Mutations in a nanobody designed against a Cupriavidus OmpA family protein

The target is an OmpA family protein from an unclassified Cupriavidus, or possibly one domain of it: MGAGIALLCILAYFLYRQHNDNQALVREVEQLSARVLSEQASMDQRMARLLAPEIASGTTSLGKTGDRVFLLFSSDSGFAANSAVIKPQLARQLDQLGTVLDDTDGLVTVIGHADASLGAYNGEAVNLALSQARAMAVGRYLQEKGAAGGRITVLGRGSADPIADNGTETGRALNRRIEIVIDRSRRDAAPATSGGPPTRADTSHRR

The starting binder is a nanobody (VHH): EVQLVESGGGLVQAGGSLRLSCVASGINSGLDSIAWYRQPPGNERDWVATIRYGMLFYADSVKGRFTVSRDNAKNTLYLQMNSLEPEDTATYYCWDYDRKIWGQGTLVTVSS

In silico complex, binder last:
Amino acid sequence: MGAGIALLCILAYFLYRQHNDNQALVREVEQLSARVLSEQASMDQRMARLLAPEIASGTTSLGKTGDRVFLLFSSDSGFAANSAVIKPQLARQLDQLGTVLDDTDGLVTVIGHADASLGAYNGEAVNLALSQARAMAVGRYLQEKGAAGGRITVLGRGSADPIADNGTETGRALNRRIEIVIDRSRRDAAPATSGGPPTRADTSHRR
Amino acid sequence: EVQLVESGGGLVQAGGSLRLSCVASGINSGLDSIAWYRQPPGNERDWVATIRYGMLFYADSVKGRFTVSRDNAKNTLYLQMNSLEPEDTATYYCWDYDRKIWGQGTLVTVSS
């Protein structure tokens, strides 16, 4: 009778201690998780702060969905016509972005876009080549600054993925852009599919 | 089958406000890349606004008066239209860039 009670008390003490150790470990994991989430939230806040003048002027836009952060840079302000040479304003923005990208485990994709204007010289082949060249220039710039290491991929989309109407100059100006996607859900993801995902997204309303 | 359904159209006096809704049926993902268009009577369809991954873009004619917002819990996109003018009279459509589908439209009439 007494030996049985003593044994139950010893077992209860061990179970209590193991429970307390497990609770401490759970709290530690929760604290680490909260720090990781706080750092990701501060990444888009840091970007918004660093790029605030360009966001206010409308030459740069910042968005997010889930674990992905999106940046849109106006190609008109970033490059001369028909050129992939990065202008100083865009270079400064990419320098600022590079300070943030070193703090992320995410995959970085640089996507070039063009408009679909009437009378475009040699049409879509020119759009694709220029958008690709611009994306490559931006990607190389970020990589040479040591940003994101080897986690940068580049893709030209030509006029295939508009965000506004190509029938208006305002819409065409919005479509002439560099998009940068930072996806923190993919820490060591393989490079994006070669040649990019072929969306035959004809959002043209020319008909 | 995926469908977009607009609602909230009606008759309003100049200077008034309306809020349009665009609801996606049969979709469990949010409305990430959606545009509002409008077609005035007897005219071509004009771009109004785009939301793309939380980024907002507006046509010059509506900037400052119209606001796009999203309620992910309801899978609904809103177009808040303030300071309405008779020139805003049109059938308003939402367009899904990813799925390449139009909604059926909702009529807005602004009287002077």
């Amino acid at each position: 009778m007494g030996a049985g009670i003593a044994l139950l008390c010893i077992l209860a003490y061990f179970l209590y201690r193991q429970h307390n150790d497990n609770q401490a470990l759970v709290r530690e994991v929760e604290q680490l998780s909260a720090r990781v989430l706080s750092e990701q939230a501060s990444m888009d806040q840091r970007m918004a702060r660093l790029l605030a003048p360009e966001i206010a002027s409308g030459t740069t836009s910042l968005g997010k969905t889930g674990d992905r952060v999106f940046l849109l840079f106006s190609s008109d302000s970033g490059f001369a016509a028909n050129s992939a040479v990065i202008k100083p304003q865009l270079a400064r923005q990419l320098d600022q972005l590079g300070t943030v990208l070193d703090d992320t485990d995410g995959l970085v994709t640089v996507i070039g876009h063009a408009d679909a204007s009437l009378g475009a010289y040699n049409g879509e082949a020119v759009n694709l080549a220029l958008s690709q060249a611009r994306a490559m220039a931006v990607g190389r710039y970020l990589q040479e600054k040591g940003a994101a290491g080897g986690r940068i991929t580049v893709l030209g989309r030509g006029s295939a993925d508009p965000i506004a109407d190509n029938g208006t100059e305002t819409g065409r100006a919005l479509n002439r852009r560099i998009e940068i996607v930072i996806d923190r859900s993919r820490r060591d993801a393989a490079p994006a599919t070669s040649g990019g995902p072929p969306t035959r997204a004809d959002t043209s309303h020319r008909r | 089958e995926v469908q977009l359904v607009e609602s909230g159209g009606g008759l309003v006096q100049a200077g008034g406000s309306l809020r349009l809704s665009c609801v996606a049926s049969g979709i469990n993902s949010g409305l990430d890349s959606i545009a509002w268009y409008r077609q005035p009577p007897g005219n071509e369809r004009d771009w109004v606004a785009t939301i793309r991954y939380g980024m907002l873009f507006y046509a010059d004619s509506v900037k400052g008066r119209f606001t796009v917002s999203r309620d992910n819990a309801k899978n609904t996109l809103y177009l808040q239209m303030n300071s309405l003018e008779p020139e805003d009279t049109a059938t308003y459509y939402c367009w899904d860039y990813d799925r390449k589908i139009w909604g059926q439209g909702t009529l807005v009439t602004v009287s002077s």

The site combines strand residues of the target, including S61 to T65, F70 and L72, with a loop around I163 and the helical residues T170 and L174. The nanobody initially meets this surface through CDR2, with further contacts from CDR3 and framework residues W47 and D60. Numbering is sequential along each chain and follows no antibody scheme. All structures and effects on binding described here come from computation, not from experiment. Each candidate is built on and compared with the baseline, the best design up to that point.

1. R52→Y changes a CDR2 arginine that forms a salt bridge with target D161 and rests against I163, close to the like charge of R177. The mutation is expected to enhance affinity, and it enters the baseline. The binder shifts, and Y52 lies against target L72, I163 and E179, hydrogen bonding to E179. A ring with a polar tip probably suits this partly hydrophobic patch, and removing the positive charge may relieve repulsion.

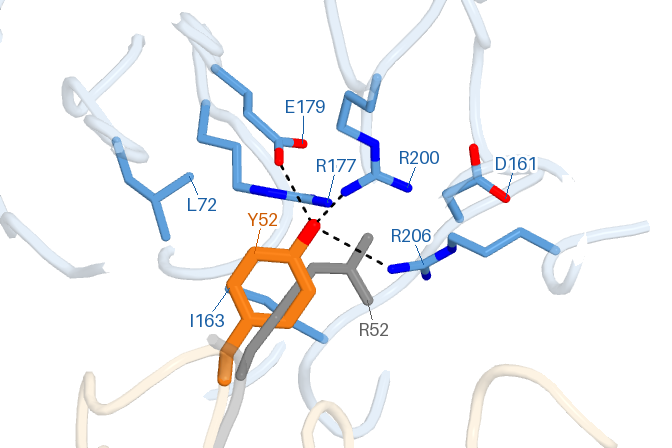
R52→Y, with the old side chain in gray, the new one in orange, and target residues including L72, D161, I163, R177 and E179 in blue. Each close-up shows one of several predicted models, with close polar atoms joined by dashes; the text follows the consensus of the predictions, so the two can differ.

2. Y52→F removes the hydroxyl that bonds to target E179 and keeps the ring that touches L72 and I163. The modelled interaction gets weaker, so tyrosine stays. F52 retains the hydrophobic contacts but no longer reaches E179, and binder F57 loses touch with target S61. The hydroxyl therefore appears to add something the ring alone cannot supply.

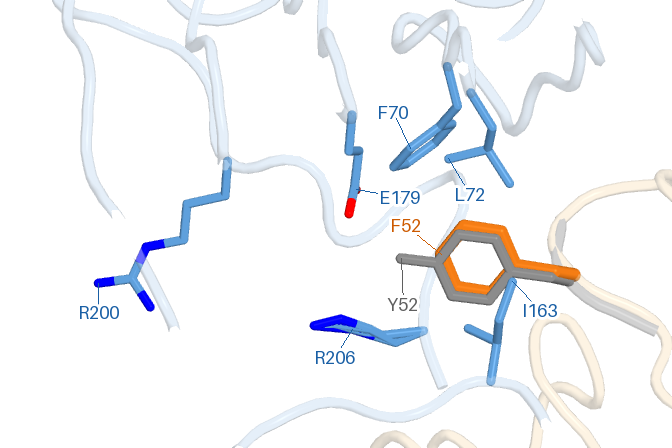
Y52→F, shown with target F70, L72, I163 and E179.

3. Y52→W puts a larger ring system in place of the tyrosine that contacts target L72, I163 and E179. This is predicted to destabilize the complex greatly, and the baseline is unchanged. The binder cannot be placed with confidence, so its new contacts are unknown. Poor accommodation of the bulky indole is only a possible explanation.

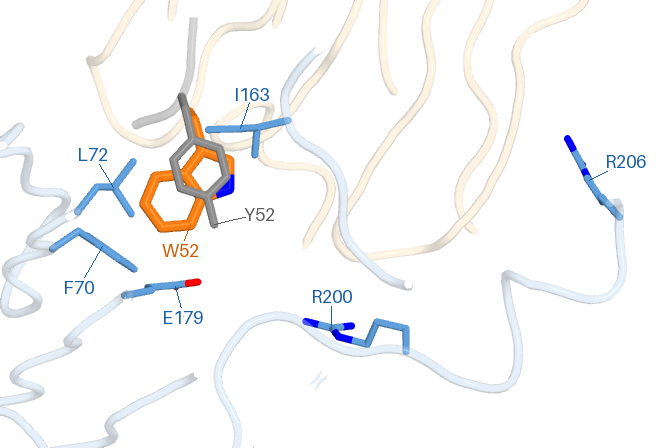
Y52→W beside target F70, L72, I163 and E179.

4. Y53→F alters a CDR2 residue that lies against target T65 and F70 and makes a backbone-to-backbone hydrogen bond with K64. The mutation is predicted to be harmless but brings no clear gain, and it is not kept. F53 makes the same contacts, which suggests that this tyrosine's hydroxyl, unlike its neighbor's, contributes little.

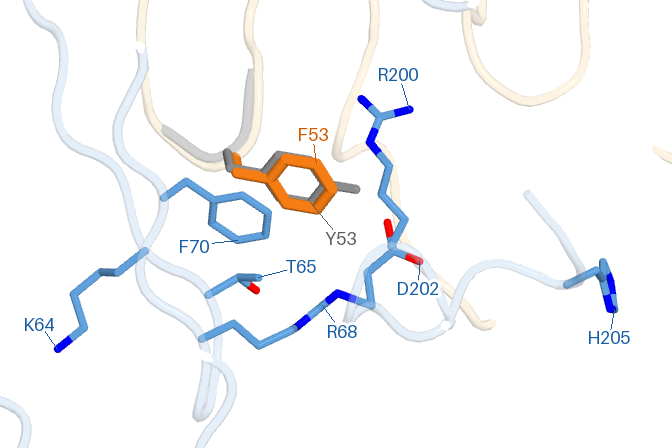
Y53→F with target K64, T65, R68 and F70.

5. Y97→W enlarges a CDR3 residue that, in the current baseline, rests on target P162 and I163. The candidate is predicted to stabilize the complex and becomes the baseline. W97 keeps those contacts and extends to target A164. The broader ring probably helps by covering more of this nonpolar stretch of loop.

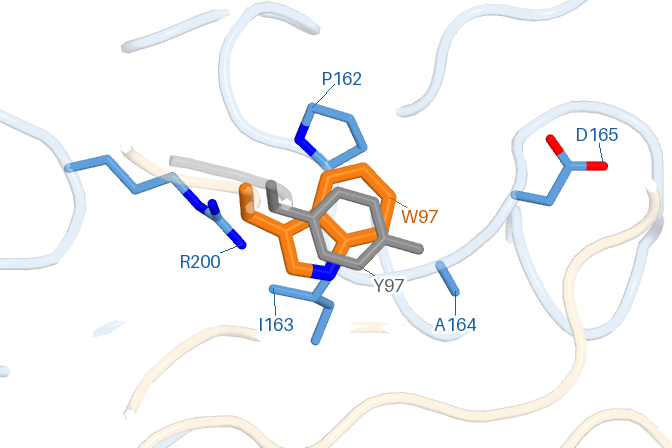
Y97→W alongside target P162, I163, A164 and D165.

6. T50→L + F57→W changes two CDR2 residues. T50 touches target I163 and hydrogen bonds to its backbone, while F57 contacts target S61, L72, I163 and L174. The pair is expected to reduce affinity sharply and is discarded. L50 still touches I163 but cannot make the bond, and W57 loses I163. The binder also shifts, separating its W47 from target A164 and D165 and breaking the bond from its D60 to target T170. Added bulk may displace the framework, though neither mutation can be blamed individually.

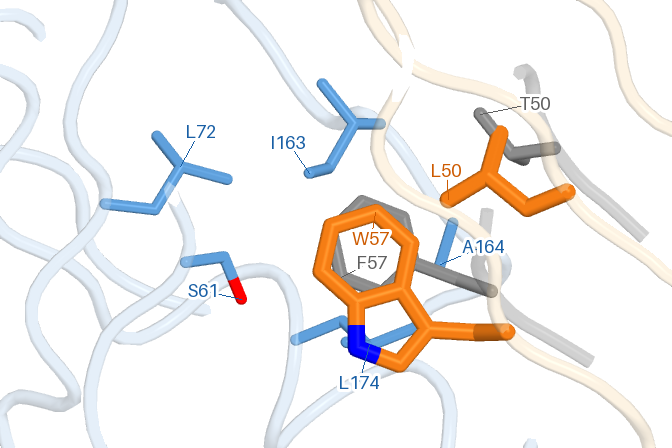
T50→L + F57→W among target S61, L72, I163, A164 and L174.

7. Y53→H places a smaller, polar ring where tyrosine meets target T65 and F70 and pairs with the K64 backbone. The modelled interaction gets stronger, and H53 is carried forward. Histidine preserves these contacts and adds a hydrogen bond to T65. Since tyrosine and phenylalanine fare alike here, the gain likely comes from a ring nitrogen placed within reach of that threonine.

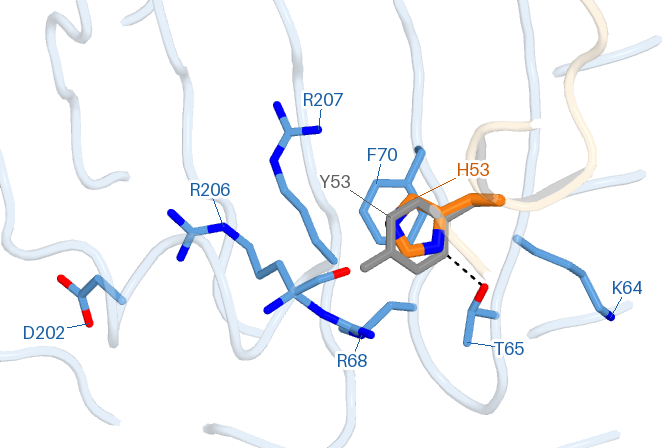
Y53→H near target K64, T65, R68 and F70.

8. T50→A shortens the side chain that touches target I163 and hydrogen bonds to its backbone. The change is predicted to be very harmful, and threonine is retained. A50 has no hydroxyl and only grazes I163. Losing both the bond and the close fit probably removes an important anchor on the target loop.

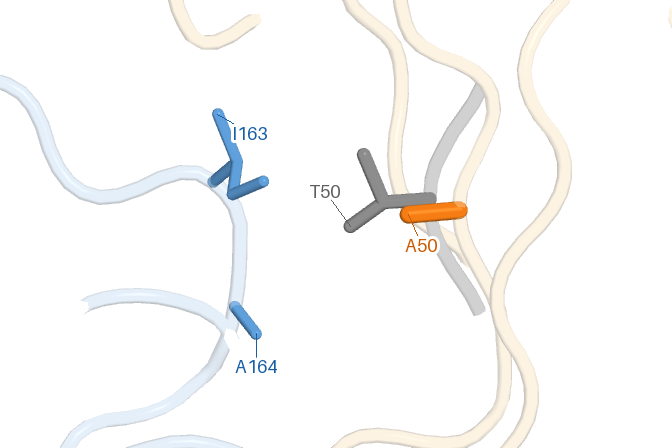
T50→A next to target I163 and A164.

9. K100→W replaces a CDR3 lysine that has only marginal contact with target A160. A large loss of affinity is expected, so the candidate is set aside. The binder adopts a different pose, with W100 against target P198, outside the main site. The large ring may favor a less suitable arrangement, but this contact does not itself explain the size of the loss.

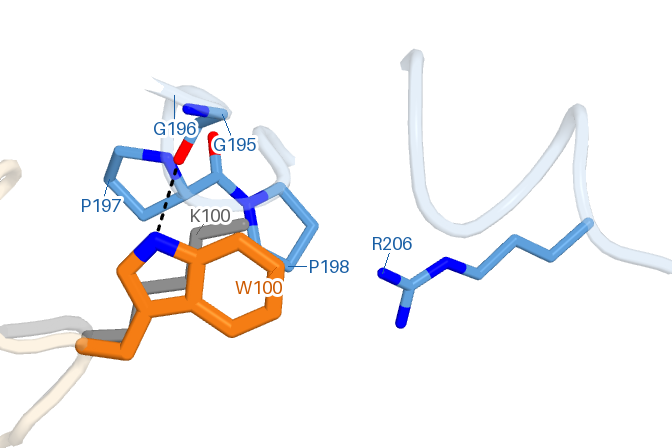
K100→W, with the old binder laid onto the new pose, near target G195, G196, P197 and P198.

10. D32→T + Y52→W combines mutations in CDR1 and CDR2. D32 touches and hydrogen bonds to target T65, while Y52 contacts target L72 and I163 and bonds to E179. Together they are predicted to destabilize the complex severely, and neither is kept. T32 scarcely reaches T65. W52 lies against target F70, L72, I163 and E179, but without a hydrogen bond. The lost polar contacts are a plausible cause, although this candidate alone cannot apportion the effect.

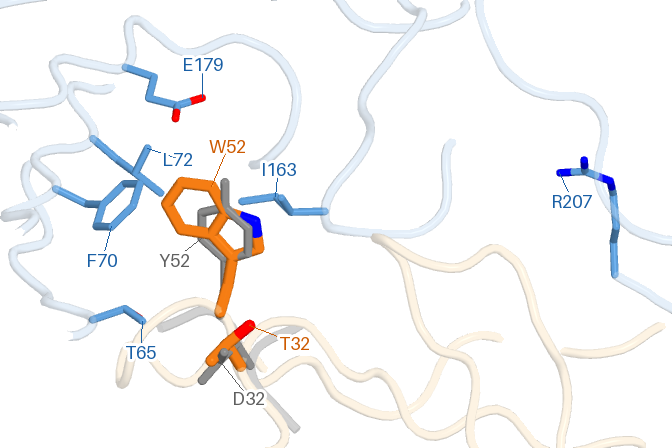
D32→T + Y52→W with target T65, F70, L72, I163 and E179.

11. D32→E lengthens the acidic side chain that bonds to target T65. Predicted affinity is essentially unchanged, and the baseline keeps aspartate. E32 both touches T65 and hydrogen bonds to it, so the position seems to accept a carboxylate at either length.

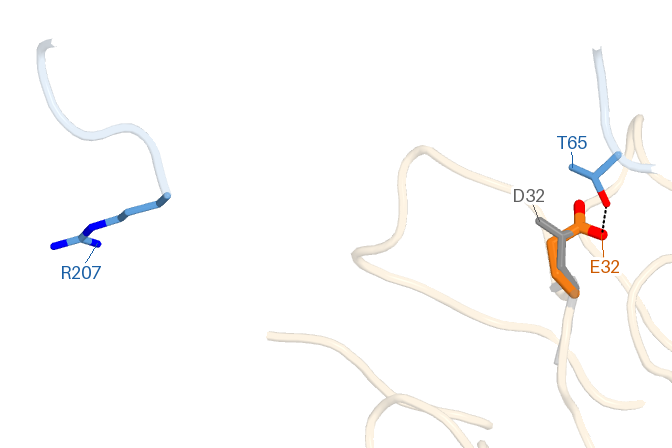
D32→E with target T65 and R207.

12. Y52→W is now made alone in the baseline containing H53 and W97, again replacing the tyrosine that sits on target L72 and I163 and bonds to E179. The modelled interaction weakens, and Y52 remains. W52 touches the same residues plus target F70, but the wider contact apparently fails to make up for the missing hydrogen bond. The loss is smaller than in candidate 10, suggesting that D32→T does additional harm there.

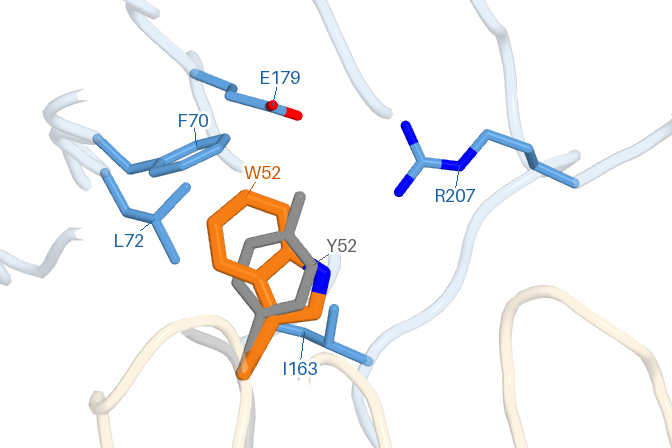
Y52→W among target F70, L72, I163, E179 and R207.

13. Y52→R restores the starting residue in place of the tyrosine that contacts target L72, I163 and E179. The reversion is expected to reduce affinity and is not adopted. R52 forms salt bridges with target D161 and E179 and touches I163, but it loses L72 and sits near the positive R177. Engaging E179 is evidently not sufficient. Of the residues tried here, only tyrosine combines a bond to it with aromatic packing, which probably explains its advantage.

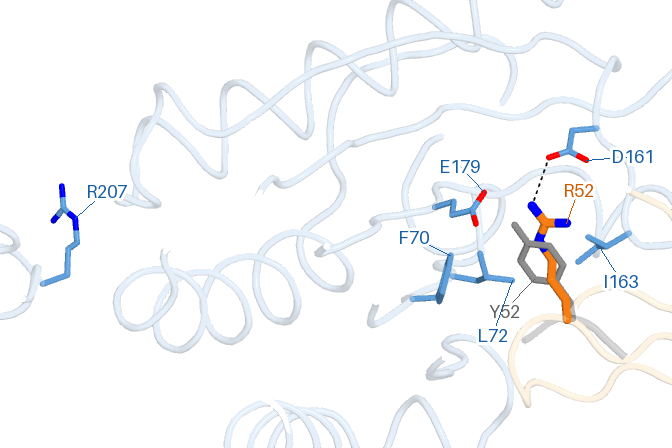
Y52→R with target F70, L72, D161, I163 and E179.

14. M55→L substitutes a branched side chain for the CDR2 methionine lying across target S61, L62, G63 and L72. The mutation is predicted to be strongly harmful, and methionine stays. L55 touches the same residues, although binder F57 loses its contact with target S61. So small a difference does not readily explain the result. The flexible, unbranched methionine may simply fit the strand surface better.

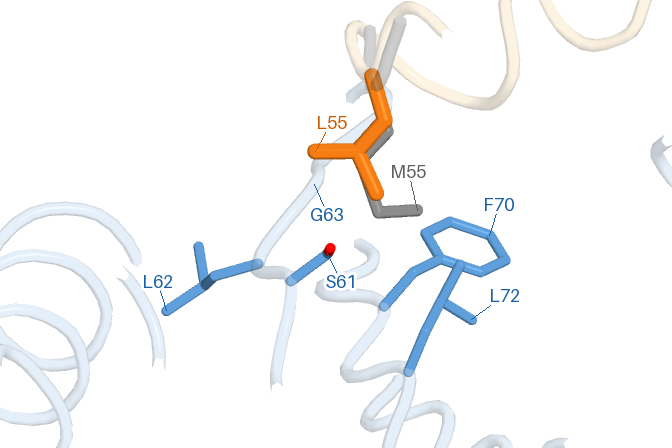
M55→L beside target S61, L62, G63, F70 and L72.

15. Y58→H changes a CDR2 residue that only brushes target T170. The modelled interaction is about as strong as before, and the baseline stands. H58 is just as peripheral, which is consistent with neither ring contributing much to the interface.

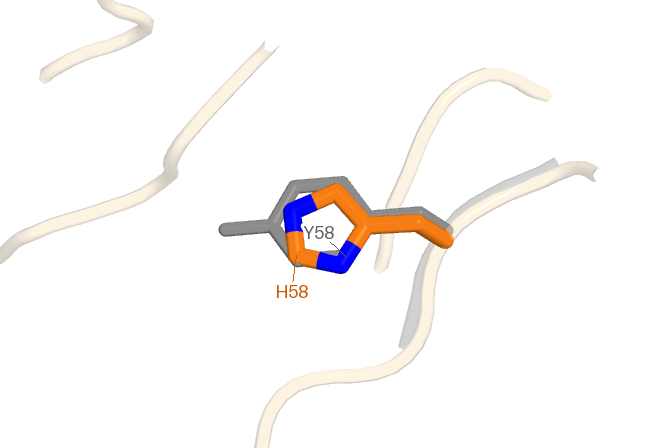
Y58→H, with no target residue close enough to be drawn.

16. F57→S exchanges the ring that contacts target S61, L72, I163 and L174 for a small polar group. Marked destabilization of the complex is predicted, and F57 is retained. S57 reaches only L174. Phenylalanine probably matters because it spans the strand, loop and helix parts of the site, which serine is too short to do.

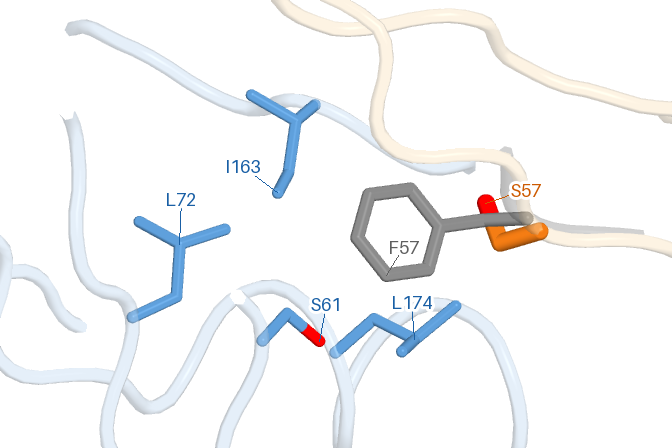
F57→S among target S61, L72, I163 and L174.

17. G30→N + T50→S alters a CDR1 glycine with no persistent target contact and the threonine that touches target I163 and bonds to its backbone. The pair is expected to enhance affinity, and both mutations join the baseline. N30 likewise makes no lasting contact, while S50 keeps the hydrogen bond but no longer packs against I163. In the framework, Y37 gains a hydrogen bond to target D165, and D60 loses its packing against target T170 while still bonding to it. Removing the threonine methyl may let the loop settle against the framework, but the gain cannot be assigned to either mutation alone.

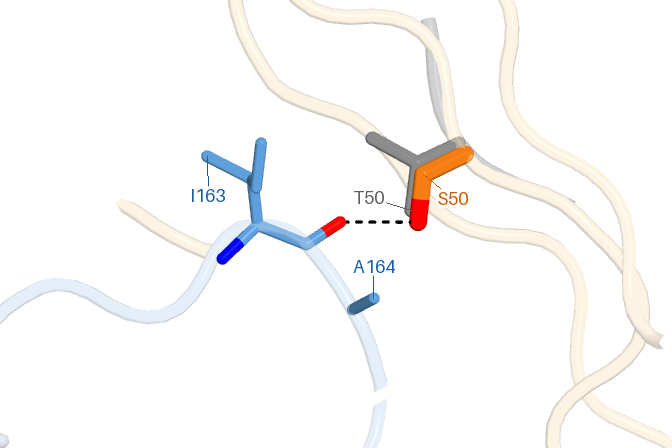
T50→S next to target I163 and A164.

The best design overall is candidate 17, which carries G30→N + T50→S + R52→Y + Y53→H + Y97→W. Its predicted binding is far stronger than that of the starting nanobody, and its interface is modelled with confidence.

Its sequence is: EVQLVESGGGLVQAGGSLRLSCVASGINSNLDSIAWYRQPPGNERDWVASIYHGMLFYADSVKGRFTVSRDNAKNTLYLQMNSLEPEDTATYYCWDWDRKIWGQGTLVTVSS

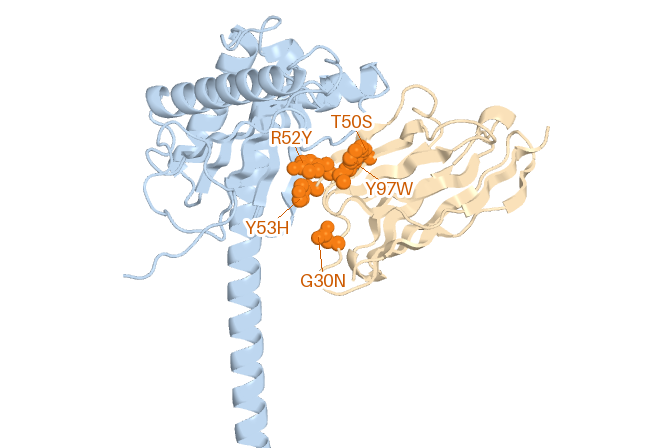
The whole final complex, with the target in pale blue, the binder in pale orange and the side chains that differ from the start as orange spheres.

The predictions favor a binder that covers the hydrophobic surface around target L72 and I163 and places hydrogen bonds precisely along its edges, chiefly through CDR2. Binder position 50 calls for a small hydroxyl side chain that bonds to the I163 backbone. Position 52 favors tyrosine, which covers the hydrophobic patch while bonding to target E179, and position 53 favors histidine, which bonds to target T65 while its backbone pairs with K64. Methionine at 55 and phenylalanine at 57 supply the adjoining nonpolar contact.

Outside CDR2, the models favor tryptophan at 97 over target P162 to A164 and accept either acidic residue at 32. Framework Y37, W47 and D60 complete the interface against target A164, D165, T170 and L174, although none of them is tested by mutation.

The changes to avoid, on these predictions, are phenylalanine, tryptophan or arginine at binder position 52, alanine at 50, leucine at 55, serine at 57, tryptophan at 100, joint enlargement of 50 and 57, and probably threonine at 32. Extra size is predicted to help where it extends an existing contact, as at 97, but not where it costs a hydrogen bond, as at 52.